# Side-chain swaps in a nanobody against 3-oxoacyl-ACP reductase

The target is 3-oxoacyl-ACP reductase: MSTILITGATSGLGRYVAFELVRSGHTVLAHGRDPGRTEQLVAELRTEGDAEGFVADLASLTQVRELGERVAGAHPGLDVLINNAGVGAGASGAGRELSADGHELRLAVNYLAPVVLTRALLPVLRANPPARVVNVGSVGQEPLDFDDIEFRRGYDGFAAYRRAKFALAAHTFALAEELADSGVSVNVLHPATFMDTAMVREGGVTPWNSVADGAPGVLALATKDMGTGNYFDGTDRARAHEATYDREVQKRLSAVTDQLLAL

The starting nanobody, numbered sequentially along its chain: QVQLVESGGGVVQPGRSLRLSCAASGFTFSFDEPGWYRQAPGKQRELVASISVITGKINYADSVKGRFTISRDNSKNTMYLQMNSLKPEDTAVYYCAKMIEGSPTQYDLYWGQGTQVTVSS

Predicted complex (target, then binder):
């Protein structure tokens, strides 16, 4: 049985996965952005098993670091981190938005926050082998523009989302190699293509997948030996965008990430 | 400008075949999950078949598995739907679509104008 931190647990896939994990006998550390919704979720989870709530705005890297410190301090037995929280593309045509730290919003929440949180928790994860980091990625992947990492020119929210998810995948593969033989695995997946909400531009579309269809891959990566440095499409081992495997891309990403984080 | 143009629809008898084509301009079929959708009268539009560009995973609706085949020809920037063993319940307007993921629950969909398929005696 594991102690599992899951970000973005108050709704959608994260909520579903949190309930499946607590029902399976795992200790669930549920992160949410909103204090009231997080408290309500934890009350519900505690009817099923062992759970605790943590509140942080992942658009603030200070709060992300504080989240990691609080979890590591309260739960030195932590052995699974699920980086599930994310910010979508926003409305079609919406302008560029910034995090509290002045970074482009999708880059900040979908990429920088998982990096910072994982780094903050790495000492605890290393102390509890076998440990697992599960990064919820996307089939939406678009190579980074290293001359404009902050996407200051020609901003498009869908492209920003896809670039952030590309970065998350490339980072996963580089980190998995760095952590080889440490007892910490790092994997990334596309959980499922969700069609269970109406699309504004086209009217109602009958859903093909539900939140439940996205859970099996996340649960497998969190609770089973699935290797390290892998990309999954649901439960199936697959390949991410070819450029995410490029060592030079990974090196450039690592360097620019350290600059963005002022390391 | 992205444009999607479907062709190949028509009226056929049950058990016969049709091949639909979707020609794209303004982009290539190198985006996340292009696919075919259909809408029967009075019903919502449903996914028929899709292909993940990154992973190559193909998804079919249960009602068409084993009868329909999605494919692509990147040299012609065209996506196809081969429809065999057609049934009256396959009667619908068929649309190709480009789907771009913006979150696990948010997608941007670009539709063609549709092509009618009618399966009747």
């Amino acid at each position: 049985m594991s102690t599992i931190l899951i970000t973005g647990a108050t709704s959608g896939l994260g909520r579903y996965v949190a309930f499946e994990l607590v029902r399976s006998g795992h200790t669930v550390l549920a992160h949410g952005r909103d204090p009231g919704r997080t408290e309500q979720l934890v009350a519900e989870l505690r009817t099923e098993g062992d759970a605790e709530g943590f509140v942080a705005d992942l658009a603030s890297l200070t709060q992300v670091r504080e989240l990691g410190e609080r979890v590591a301090g309260a739960h030195p037995g932590l052995d699974v981190l699920i980086n599930n929280a994310g910010v979508g593309a926003g409305a079609s045509g919406a302008g560029r938005e910034l995090s509290a730290d002045g970074h482009e919003l999708r880059l900040a929440v979908n990429y920088l926050a998982p990096v910072v949180l994982t780094r903050a928790l790495l000492p605890v994860l290393r102390a509890n082998p076998p440990a697992r980091v599960v990064n919820v990625g996307s089939v939406g992947q678009e190579p980074l523009d290293f001359d404009d990492i902050e996407f200051r020119r020609g901003y498009d929210g869908f492209a920003a989302y896809r670039r952030a998810k590309f970065a998350l995948a490339a980072h996963t593969f580089a980190l998995a190699e760095e952590l080889a033989d440490s007892g910490v695995s790092v994997n990334v997946l596309h959980p499922a293509t969700f069609m269970d909400t109406a699309m504004v531009r086209e009217g109602g579309v009958t859903p093909w997948n539900s939140v439940a269809d996205g859970a099996p891959g996340v649960l497998a990566l969190a609770t089973k030996d699935m290797g390290t440095g892998n990309y999954f499409d649901g439960t199936d081992r697959a390949r991410a965008h070819e450029a995410t495997y490029d060592r030079e891309v990974q090196k450039r990403l690592s360097a620019v990430t350290d600059q963005l984080l002022a390391l | 400008q992205v444009q999607l143009v479907e062709s190949g629809g028509g009226v056929v008898q049950p058990g016969r075949s049709l091949r639909l084509s979707c020609a794209a301009s303004g982009f290539t079929f190198s985006f996340d999950e292009p696919g075919w959708y259909r809408q029967a009268p009075g019903k919502q539009r449903e996914l028929v078949a899709s292909i993940s560009v990154i992973t190559g995973k193909i998804n079919y609706a249960d009602s068409v598995k084993g009868r329909f085949t999605i494919s692509r020809d990147n040299s012609k920037n065209t996506m196809y739907l081969q429809m065999n063993s057609l049934k009256p319940e396959d009667t619908a307007v068929y649309y190709c679509a480009k789907m771009i993921e913006g979150s696990p629950t948010q997608y941007d969909l670009y539709w063609g104008q549709g092509t009618q398929v009618t399966v009747s005696s």

Every structure and binding outcome here comes from computation, not from experiment.

## CDR1 and the start of CDR3

The first candidate carries Phe31Trp in the binder's CDR1, where the phenylalanine has no steady contact with the target. The modelled interaction gets stronger, and this becomes the running best. Trp31 has no lasting target contact either, although binder Tyr37 now rests against target Phe194. The effect may be indirect, but the contacts do not explain it.

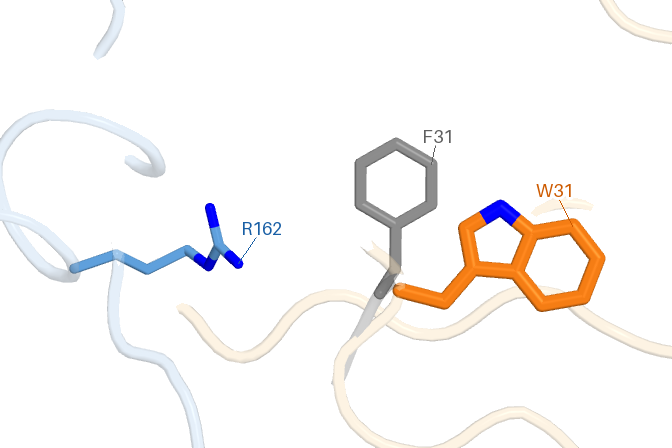
Phe31Trp and target Arg162, with the old side chain gray, the new one orange and the target blue. Here and below, any dashes link polar atoms that lie close in one sampled model; the text follows the consensus of the predictions, so the two can differ.

Next comes Glu101Tyr in CDR3, replacing a glutamate that hydrogen-bonds to target Ser138 and Tyr161. By the model, this candidate is more likely to bind, so the swap stays. Tyr101 lies against target Val139, Gly140, His190 and Thr193, and hydrogen-bonds to Thr193. This patch, mostly loop, probably suits a side chain that offers both a broad packing surface and a polar tip.

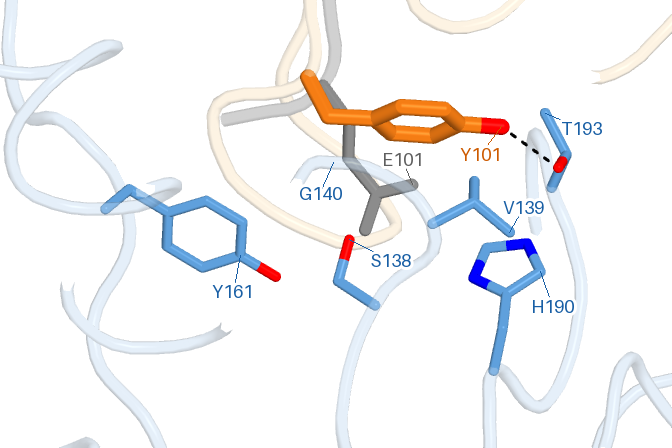
Glu101Tyr among target Ser138, Val139, Gly140, Tyr161, His190 and Thr193.

## CDR2 alongside CDR3

Ser52Asn and Ile100Val arrive together. In CDR2, Ser52 only grazes target Val139 and Asp233, while CDR3's Ile100 leans on the target's helical residues Phe158 and Arg162. The modelled interaction gets much weaker, and the running best stands.

Asn52 meets target Val139, but Val100 reaches only Phe158. The salt bridge from binder Asp32 to target Arg162 disappears, as do hydrogen bonds from binder Glu33 and Thr55 to target Thr193 and Asp233, respectively. These scattered losses may explain the decline, though neither swap can be singled out.

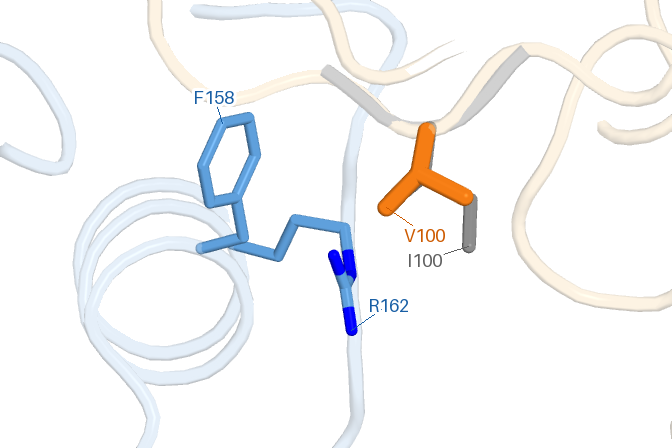
Ile100Val beside target Phe158 and Arg162.

Another candidate combines Ser52Val, at the same lightly engaged serine, with Pro104Leu, where the CDR3 proline touches target Met195. The model finds binding more likely, and both swaps join the running best. Val52 and its neighbour Ile54 now press against target Val139, and Leu104 contacts target Pro191, while some CDR2 contacts with target Asp233 and His241 are lost. Better nonpolar packing plausibly outweighs those losses, but the credit belongs to the pair.

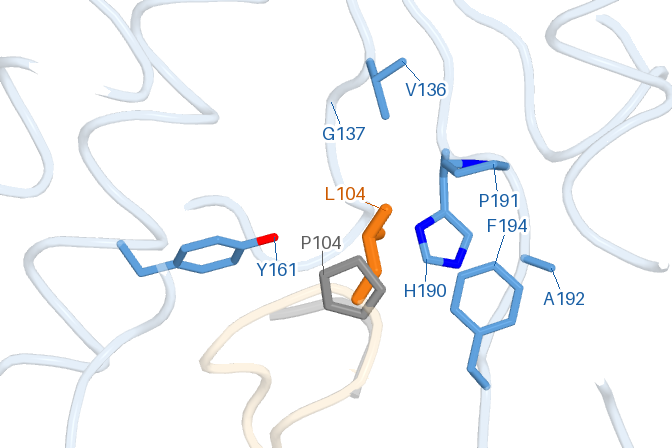
Pro104Leu with surrounding target residues, including His190, Pro191, Ala192 and Phe194.

## Along CDR3

Asp108Glu lengthens an acidic binder side chain that rests on target Phe158. The modelled interaction is about the same, and the swap is not kept. Glu108 retains that contact and adds a hydrogen bond to target Ser92. An extra hydrogen bond need not help, perhaps because it competes with water and restrains a more flexible side chain.

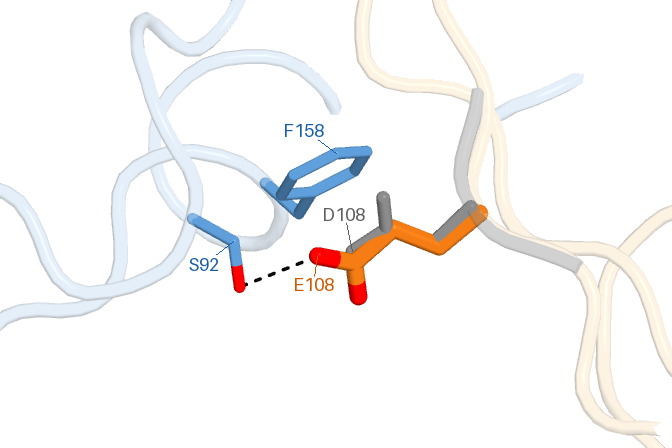
Asp108Glu with target Ser92 and Phe158.

Tyr101Trp enlarges the binder ring that covers target Val139, Gly140 and Thr193 and hydrogen-bonds to the last of these. This candidate is less likely to bind, by the model, so tyrosine stays. Trp101 touches target Thr193 and Phe194, but gives up Val139, Gly140 and the hydrogen bond. The larger ring seems unable to reproduce tyrosine's fit.

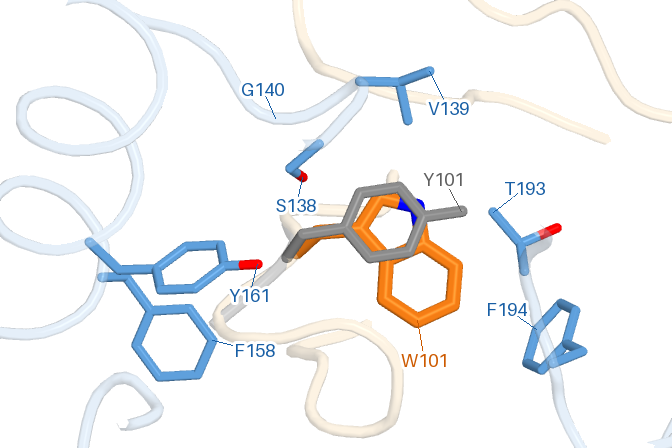
Tyr101Trp amid target residues including Val139, Gly140, Thr193 and Phe194.

Further along the loop, Tyr107Lys replaces a ring lying against target Phe194 with a flexible, positively charged chain. Predicted binding becomes far less likely, and the swap is dropped. The model cannot place this binder reliably, so there are no new contacts to interpret. Loss of aromatic packing is one plausible cause.

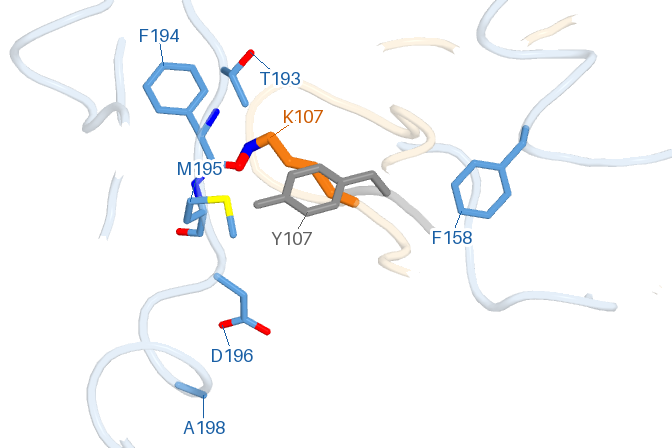
Tyr107Lys with target residues including Phe158, Thr193, Phe194 and Met195.

Met99Tyr and Ser103Leu add bulk at two CDR3 positions. Met99 has no steady target contact in the running best, and Ser103 sits against target Tyr161, in a helix. The modelled interaction weakens sharply, and neither swap is retained. No dependable binding arrangement emerges. Crowding is possible at either position, but the pair does not reveal which matters.

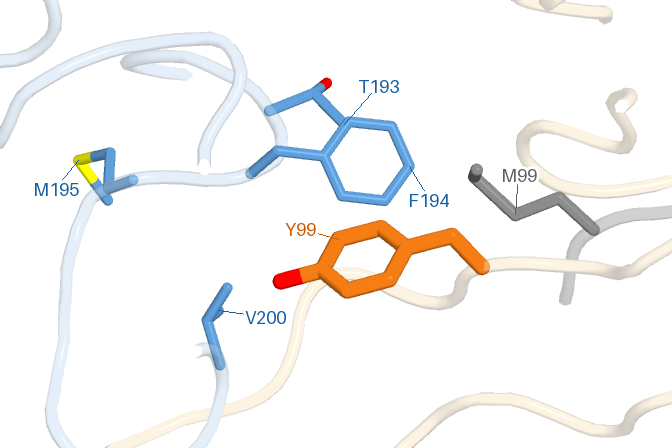
Met99Tyr with target Thr193, Phe194, Met195 and Val200.

## The CDR3 tyrosines and CDR2's position 55

The next candidate couples Thr55Asp with Tyr101Trp. Binder Thr55 hydrogen-bonds to target Asp233, on a strand, and touches target Ala238, while binder Tyr101 holds its contacts with target Val139, Gly140 and Thr193. By the model, binding is less likely, and the running best is unchanged.

Asp55 touches both of the threonine's partners, putting a negative charge beside that of Asp233. Trp101 contacts Val139 and Thr193, again without Gly140 or the hydrogen bond, and binder Lys57 gains a salt bridge to target Asp236. Charge repulsion may contribute, but Tyr101Trp is unfavorable alone, so the cost of Asp55 is uncertain.

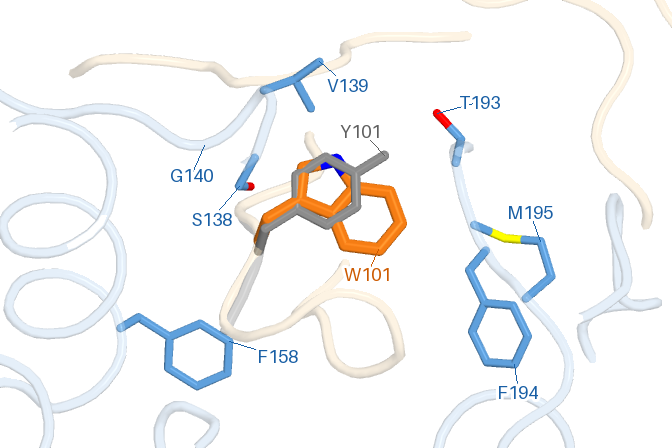
Tyr101Trp near target residues including Val139, Gly140, Thr193 and Met195.

Tyr101Asn and Tyr107Lys remove two binder rings at once, the first from target Val139, Gly140 and Thr193 and the second from target Phe194. The model makes this candidate much less likely to bind, and it is set aside. Its position on the target is too uncertain to assign contacts. Since Tyr107Lys alone causes a large decline, this says little about asparagine at 101.

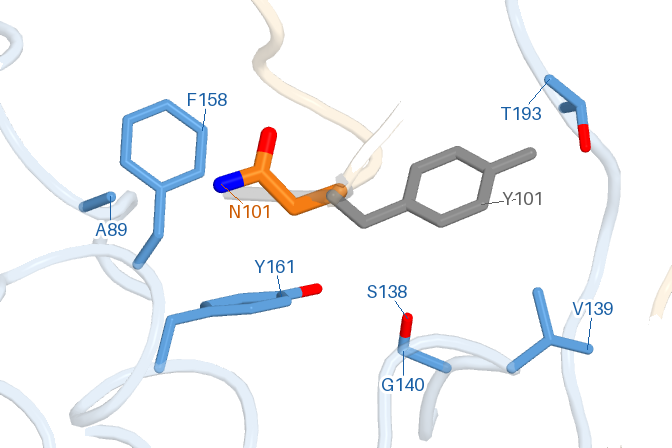
Tyr101Asn overlaid on the earlier design's pose, with target residues including Val139, Gly140 and Thr193.

Tyr101Phe with Ser103Phe removes the hydroxyl from the tyrosine bonded to target Thr193 and puts a ring in place of the serine beside target Tyr161. The modelled interaction gets far weaker, so both swaps are discarded. Again the binder has no trustworthy placement. A lost hydrogen bond or crowding at 103 could be responsible. Both candidates that enlarge Ser103 fare badly, though neither isolates that change.

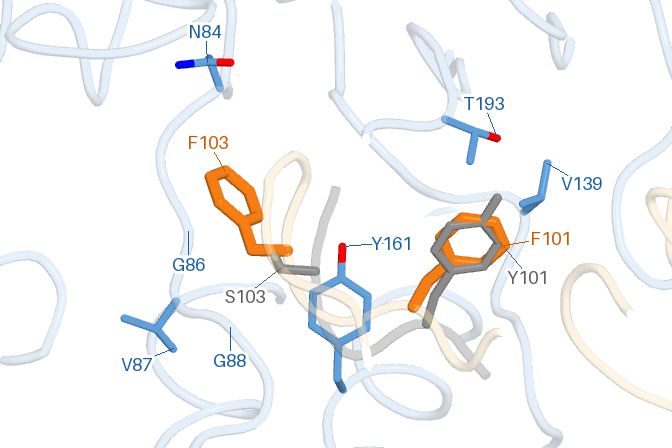
Tyr101Phe and Ser103Phe with target residues including Gly88, Val139, Tyr161 and Thr193.

Tyr107Asn puts a small, neutral amide in place of the binder ring against target Phe194. Binding is much less likely in the model, and Tyr107 remains. Asn107 merely brushes target Met199, and binder Thr105 loses contact with target Thr197. New contacts from binder Ile54 and Met99 evidently do not compensate. With both lysine and asparagine strongly disfavored, the missing ring is a likelier explanation than charge alone.

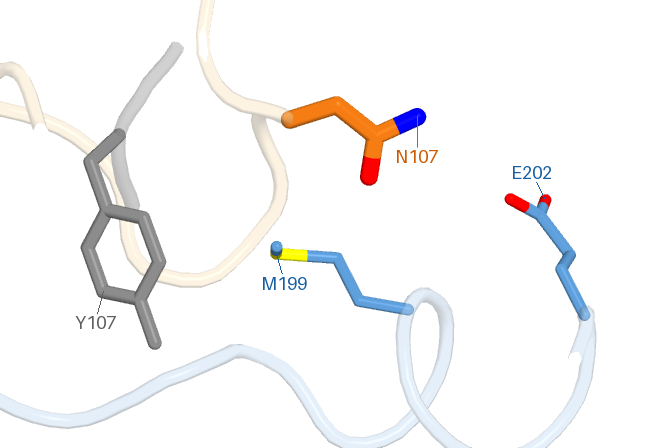
Tyr107Asn with target Met199 and Glu202, the old binder overlaid on the new pose.

In CDR2, Thr55Ser trims a methyl group from the residue that hydrogen-bonds to target Asp233 and touches target Ala238. The modelled interaction strengthens, making this the running best. Ser55 only skims target Ala238 and Arg239, and binder Glu33 loses its hydrogen bond to target Thr193. However, binder Ile54 gains packing against target Tyr231 and His241. The smaller residue may help by letting its neighbour settle more closely.

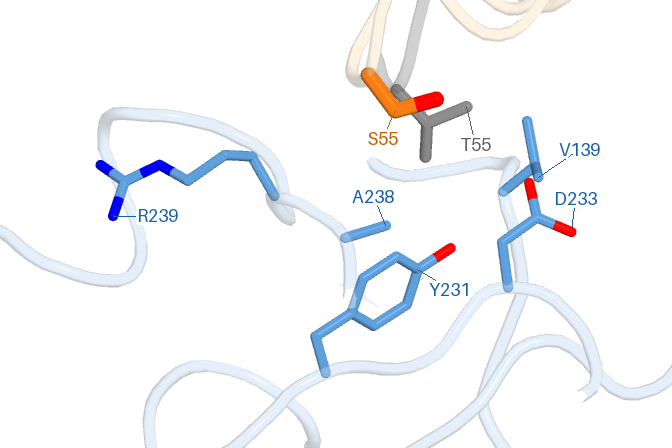
Thr55Ser with target Val139, Tyr231, Asp233, Ala238 and Arg239.

Tyr101Arg introduces a long, positive side chain where the binder's tyrosine contacts target Val139, Gly140, His190 and Thr193. The model rates it less likely to bind, and the swap is rejected. Arg101 keeps His190 and Thr193, including the hydrogen bond, but loses Val139 and Gly140. Gains elsewhere, including a salt bridge from binder Lys57 to target Asp236, fall short. This suggests that the hydrogen bond alone cannot replace the ring's packing.

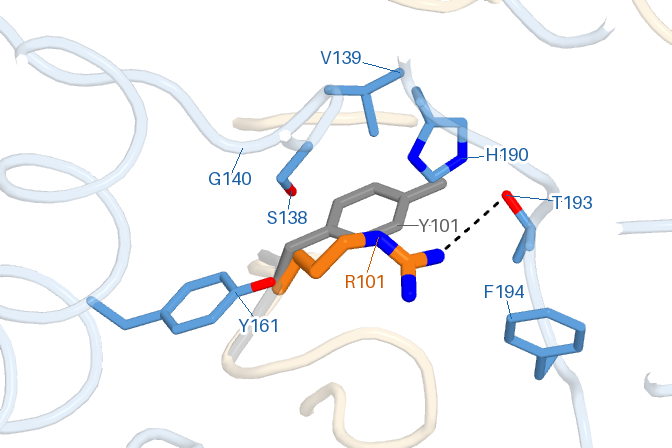
Tyr101Arg among target residues including Val139, Gly140, His190 and Thr193.

## The whole interface

The best design overall carries Phe31Trp, Ser52Val, Thr55Ser, Glu101Tyr and Pro104Leu. By the model, it is far more likely to bind than the starting nanobody, and its interface is predicted with confidence.

Its sequence is: QVQLVESGGGVVQPGRSLRLSCAASGFTFSWDEPGWYRQAPGKQRELVASIVVISGKINYADSVKGRFTISRDNSKNTMYLQMNSLKPEDTAVYYCAKMIYGSLTQYDLYWGQGTQVTVSS

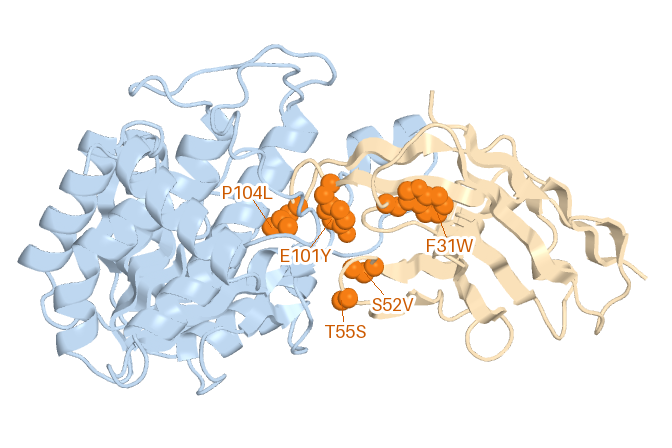
The final complex, with the target pale blue, the binder pale orange and side chains that differ from the start as orange spheres.

Against this target, the predictions favor two tyrosines in CDR3. Tyr101 combines packing on target Val139 and Gly140 with a hydrogen bond to Thr193, while Tyr107 lies against target Thr193 and Phe194 and bonds to the latter's backbone. Around them, nonpolar binder side chains appear well suited: Ile100 on target Phe158 and Arg162, Leu104 on target Pro191, and Val52 and Ile54 on target Val139. The evidence for positions 52, 100 and 104 comes only from paired swaps.

The model also prefers a small serine at binder position 55 and, for unclear reasons, tryptophan at 31, while either acidic residue serves at 108. Supporting contacts come from positions never swapped, including binder Asp32's salt bridge to target Arg162 and framework packing on target Val205 and Trp208.

The predictions argue most clearly against replacing the binder's Tyr107 with lysine or asparagine, or its Tyr101 with tryptophan or arginine. More tentatively, they discourage bulk at 103 and a negative charge at 55, next to target Asp233.